# Antibody variants against an HTH arsR-type domain-containing protein

Target, the HTH arsR-type domain-containing protein (residues unprefixed): MDAQQRNQLAALFHALADPTRLQILEHLKIGEHKVKDLTEHLGLAQSTVSAHLACLRDSELVSVRTQGRASMYSLNDSPQLEQVLSKAGELSRPGITAHHWNEQHPHAEAEK

Starting Fv (heavy chain H:, light chain L:, each numbered sequentially): VH: QVQLQQSGPRLVRPSQTLSLTCAISGDSITNYKAIWSWIRQSPSRGLEWLGRTFGGNWGPNDYAVSVKSRITVNPDTSRNQFTLQLNSVTPEDTALYYCARTERASPRRKNRKFYWGQGTLVTVSS VL: QSALTQPASVSGSPGQSITISCTGTSSDIGVYDYVSWYQQHPDKAPKVLLYEVSKRDSGVSSRFSGSKSGNTASLTISGLQAEDQADYHCSSSPKPFELVFGGGTKLTVL

All structures and binding outcomes here are predictions, untested by experiment.

## CDR-H2 and CDR-H3 around Lys29

Candidate 1 changes H:Gly56 to Leu and H:Gly59 to Val. The modelled interface improves. Where the glycines offered almost no contact, H:Val59 rests against target Lys29 and H:Leu56 grazes Lys29 and Glu82. Neighbouring H:Asn57 gains a hydrogen bond to the Ser86 backbone. The added nonpolar surface may seat the loop better, though neither substitution is tested alone. Both enter the working design.

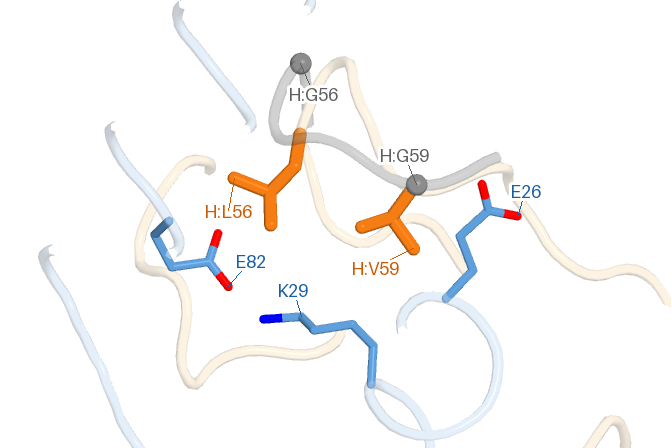
H:Gly56 to Leu and H:Gly59 to Val, with old side chains gray, new ones orange, and target Glu26, Lys29 and Glu82 blue. Throughout, dashed lines are the polar contacts of just the one model drawn; only those that persist from model to model count as bonds in the text.

Candidate 2 takes H:Trp58 to Tyr and H:Arg104 to Tyr, and computed binding goes down sharply. The tryptophan lay against Leu25, Glu26, Lys29, Glu82 and Leu85, hydrogen-bonding to Glu82, while the arginine reached Lys29 and the Leu75 backbone. The variant cannot be placed reliably, so its contacts are unknown. Losing the broad indole ring is one plausible cause. Neither substitution is kept.

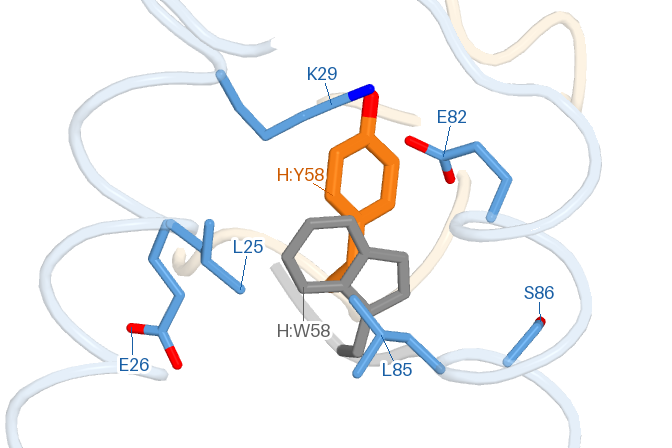
H:Trp58 to Tyr, overlaid on the earlier pose among target Leu25, Glu26, Lys29, Glu82 and Leu85.

## The light-chain loops

In candidate 3, L:Asp57 to Pro makes predicted binding stronger. Neither residue holds a steady contact with the target, so any effect is presumably indirect, perhaps through a stiffer CDR-L2. Elsewhere, L:Tyr34 gains contact with Gly31 and L:Lys95 with Asp37 and His41, while L:Phe97 leaves His41. The proline is carried forward.

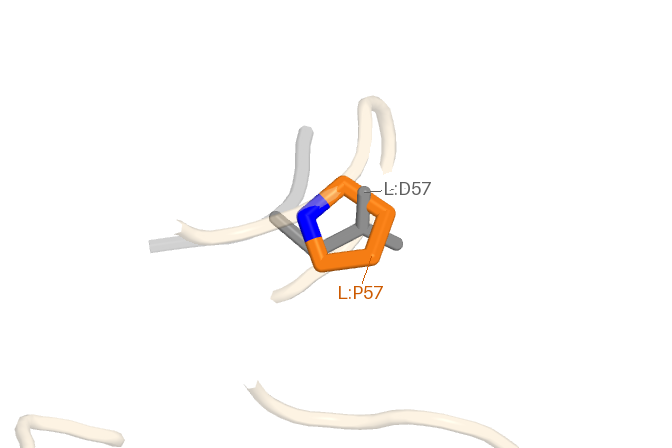
L:Asp57 to Pro, with no target residue near enough to draw.

Candidate 4 combines L:Tyr34 to Asn with L:Pro96 to Gln. Computed binding is essentially unchanged. L:Asn34 gives up the tyrosine's contact with Gly31 and its hydrogen bond to the Glu32 backbone, but L:Gln96 bonds to that backbone and retains the proline's hold on His33. Loss and gain may cancel. The working design stays as it is.

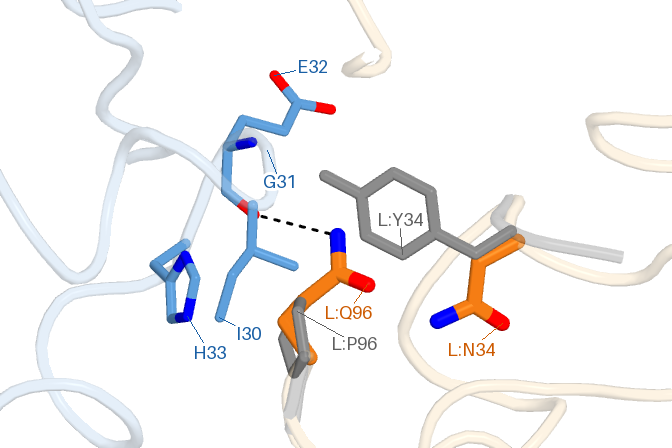
L:Tyr34 to Asn and L:Pro96 to Gln beside target Ile30, Gly31, Glu32 and His33.

## Aromatic and charged contacts on both chains

With H:Val59 to Phe and H:Arg104 to Lys in candidate 5, the modelled interaction gets much weaker. H:Phe59 reaches Leu75 as well as Lys29, and H:Lys104 forms a salt bridge with Glu82 in place of the arginine's with Asp77. The pose shifts, and the hydrogen bonds from H:Tyr32 to Lys29 and H:Asn57 to Ser86 disappear. The new contacts seem to come at the expense of overall fit, and the pair is dropped.

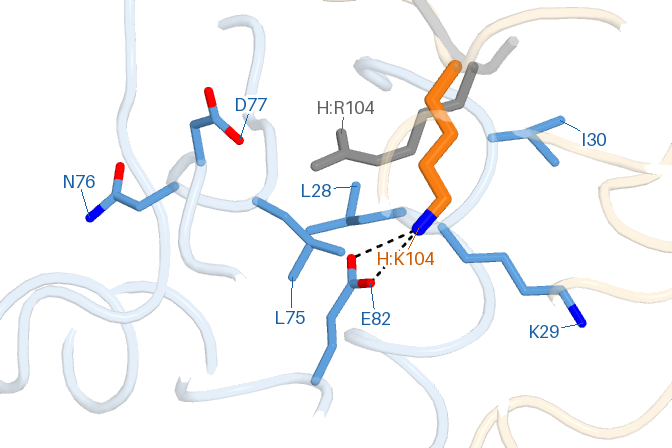
H:Arg104 to Lys near target Lys29, Ile30, Leu75, Asp77 and Glu82.

Candidate 6 carries H:Phe54 to Asn and L:Tyr32 to His. Predicted binding is far weaker, and both are set aside. The phenylalanine leaned on Lys29. The tyrosine lay against His33, Lys34, Asp37 and Met72, hydrogen-bonding to Asp37 and the Lys34 backbone. No trustworthy pose emerges to show what replaces these contacts.

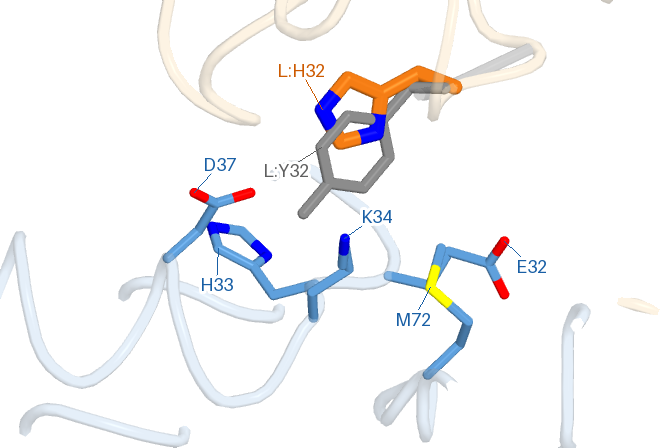
L:Tyr32 to His, superimposed on the earlier pose beside target His33, Lys34, Asp37 and Met72.

Candidate 7 makes L:Tyr32 to His alone, and the modelled interface deteriorates severely. Histidine keeps no stable target contact, and nearby L:Val31 and L:Tyr34 lose their packing too. Its shorter side chain probably cannot reach the tyrosine's hydrogen-bond partners. This substitution could account for the previous result by itself, leaving the effect of H:Asn54 unresolved. The tyrosine stays.

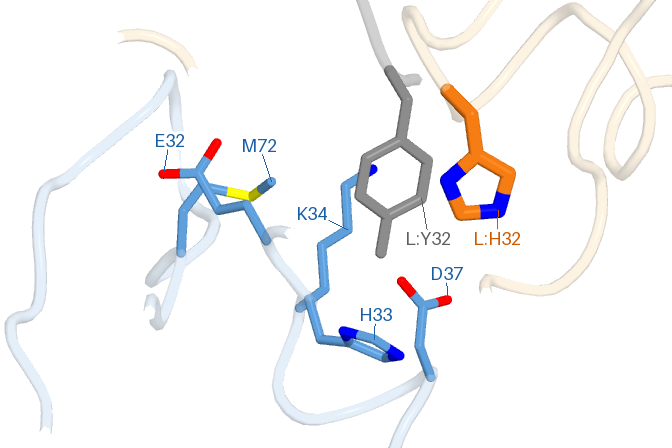
L:Tyr32 to His with target Glu32, His33, Lys34, Asp37 and Met72.

On the other chain, candidate 8 changes H:Tyr32 to Phe. Predicted binding holds about level. Phenylalanine preserves the packing against Pro79 and Glu82 and the backbone hydrogen bond to Lys29, suggesting that the hydroxyl adds little here. The working design retains tyrosine.

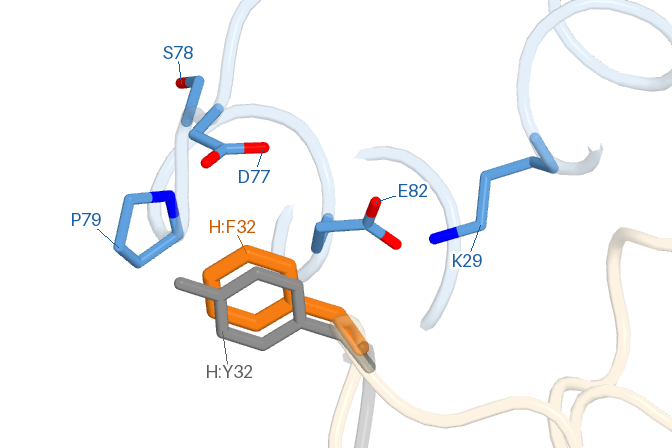
H:Tyr32 to Phe beside target Lys29, Asp77, Ser78, Pro79 and Glu82.

Candidate 9 pairs H:Pro60 to Asn with L:Lys95 to Arg, and computed binding goes down steeply. H:Asn60 adds hydrogen bonds to Glu26, which the proline only rested against. L:Arg95, however, merely brushes His41, losing the lysine's salt bridge to Glu40 and its packing against Asp37. Positive charge alone may not suffice there, though removing the proline could also loosen CDR-H2. Neither is adopted.

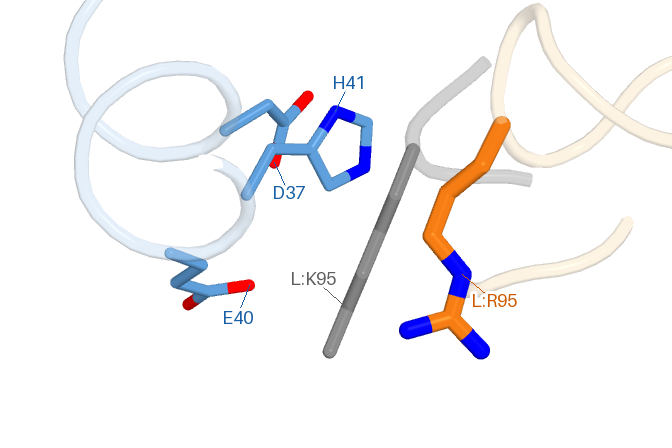
L:Lys95 to Arg near target Asp37, Glu40 and His41.

## The heavy chain beside Ile30

Candidate 10 introduces H:Phe54 to Leu and H:Ser106 to Lys. The modelled interaction gets far weaker. Leucine keeps the contact with Lys29 and adds Ile30, while lysine loses the serine's faint touch on Asp77. Further away, the salt bridge from H:Arg109 to Asp77 breaks, and L:Tyr32 loses packing against His33 and Asp37. These indirect losses may explain the result, but cannot be assigned to either substitution. Both are discarded.

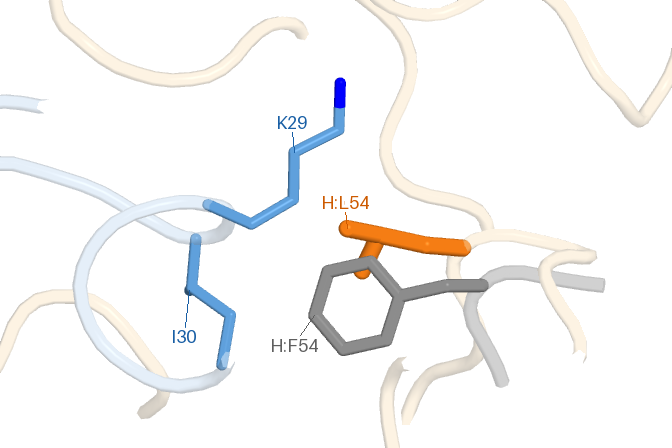
H:Phe54 to Leu beside target Lys29 and Ile30.

After H:Arg52 to Trp in candidate 11, the modelled interface deteriorates greatly. Both side chains sit against Ile30, and the modest losses elsewhere, between H:Asn57 and Gly89 and between L:Lys95 and His41, do not readily explain so large a drop. Arginine remains.

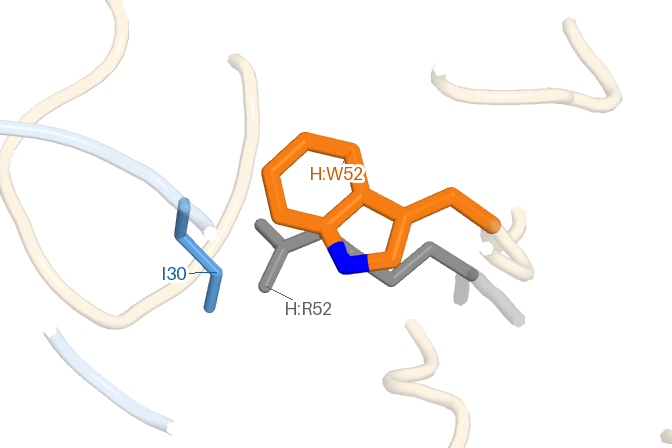
H:Arg52 to Trp next to target Ile30.

## CDR-H3 and the light chain's charged neighbours

Candidate 12 changes H:Arg104 to Gly and L:Val31 to Asp, and computed binding goes up. Valine touched Lys34 and made a backbone hydrogen bond to Gln67, whereas aspartate forms salt bridges with Lys34 and Lys36. Glycine only skims Lys29 and Ile30, giving up the salt bridge to Asp77 but removing a positive charge beside Lys29. Better charge matching at either site could be responsible. Both join the working design.

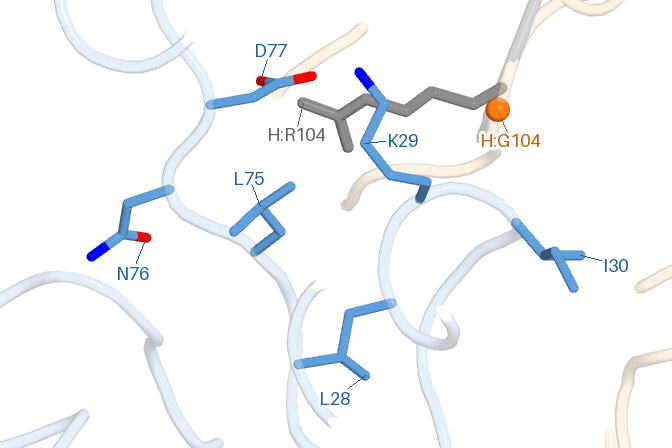
H:Arg104 to Gly among target Lys29, Ile30, Leu75 and Asp77.

Candidate 13 takes H:Leu56 to Lys and H:Gly104 to Tyr. Predicted binding is much weaker. H:Lys56 trades contact with Glu82 for a salt bridge to Glu26, bringing its charge close to Lys29. H:Tyr104 reaches Lys29, Leu75 and Glu82, but H:Ala105 and H:Arg108 lose their hydrogen bonds to the Ile30 and Leu75 backbones. Charge repulsion, crowding of CDR-H3 or both may outweigh the gains. The working design is unchanged.

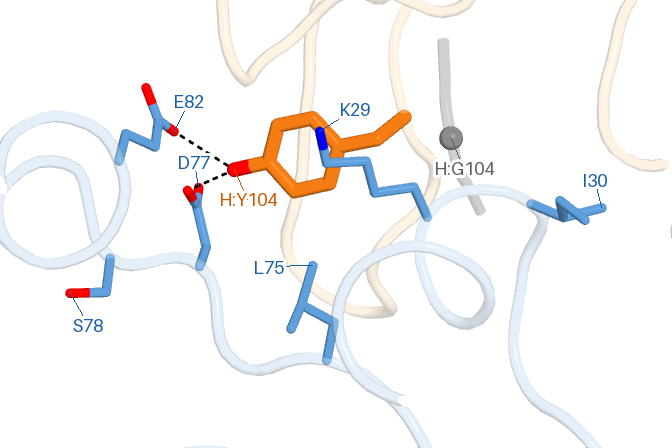
H:Gly104 to Tyr near target Lys29, Ile30, Leu75 and Glu82.

With H:Arg108 to Leu and L:Lys95 to Asn in candidate 14, the modelled interaction gets weaker. Leucine cannot reproduce the arginine's hydrogen bonds to Asn76 and the Leu75 backbone, and makes only glancing contact. L:Asn95 still meets Asp37 and His41 but lacks the salt bridge to Glu40. Either polar loss could contribute, and neither substitution is retained.

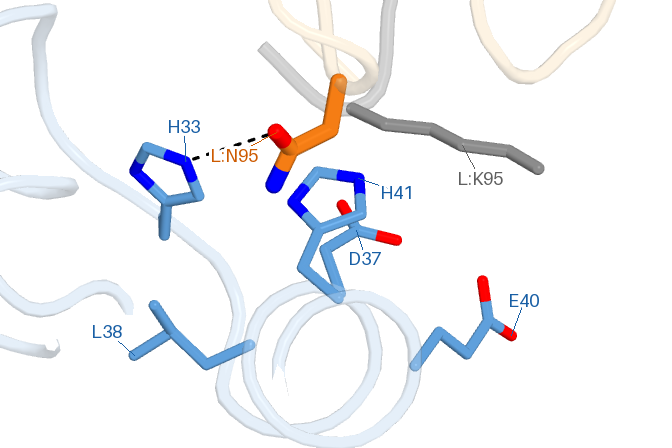
L:Lys95 to Asn beside target His33, Asp37, Glu40 and His41.

## The whole interface

Candidate 12 is the best design overall, with a confidently modelled interface and far stronger predicted binding than the start. It carries H:Gly56 to Leu, H:Gly59 to Val, H:Arg104 to Gly, L:Val31 to Asp and L:Asp57 to Pro.

Final Fv: VH: QVQLQQSGPRLVRPSQTLSLTCAISGDSITNYKAIWSWIRQSPSRGLEWLGRTFGLNWVPNDYAVSVKSRITVNPDTSRNQFTLQLNSVTPEDTALYYCARTEGASPRRKNRKFYWGQGTLVTVSS VL: QSALTQPASVSGSPGQSITISCTGTSSDIGDYDYVSWYQQHPDKAPKVLLYEVSKRPSGVSSRFSGSKSGNTASLTISGLQAEDQADYHCSSSPKPFELVFGGGTKLTVL

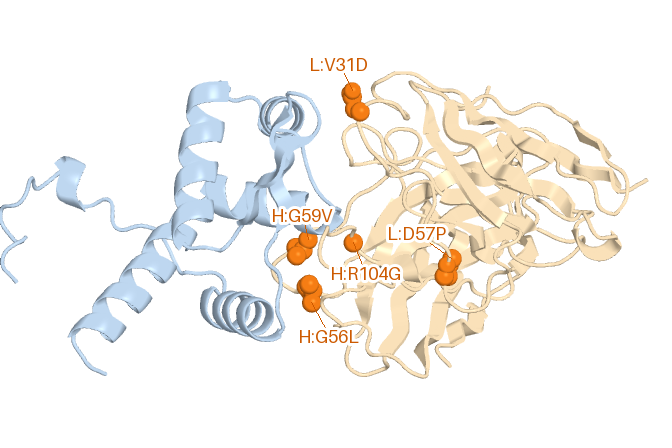
The final complex, with the target pale blue, the binder pale orange and side chains that differ from the start as orange spheres.

The predictions favor a binder that covers the target's helical surface around Lys29 and Glu82 with aromatic and nonpolar side chains. H:Trp58 is central, supported by H:Phe54, H:Leu56, H:Val59 and H:Pro60, with either tyrosine or phenylalanine at H:32. Beside Ile30, arginine is strongly preferred to tryptophan at H:52.

Along the polar stretch from His33 to His41, they favor the reach and hydrogen bonding of L:Tyr32, plus complementary charges: L:Asp31 facing Lys34 and Lys36, and L:Lys95 facing Glu40. L:Pro57 helps without steady target contact. In CDR-H3, the favored arrangement has a small, uncharged residue at H:104 and hydrogen bonds from H:Ala105 and H:Arg108. Only the preferences at H:32, H:52, L:32 and L:57 rest on single substitutions, so the others are less certain.

The models argue against shrinking the main aromatic anchors, placing positive charge beside Lys29, and adding bulk that gains local contacts while disrupting backbone hydrogen bonds.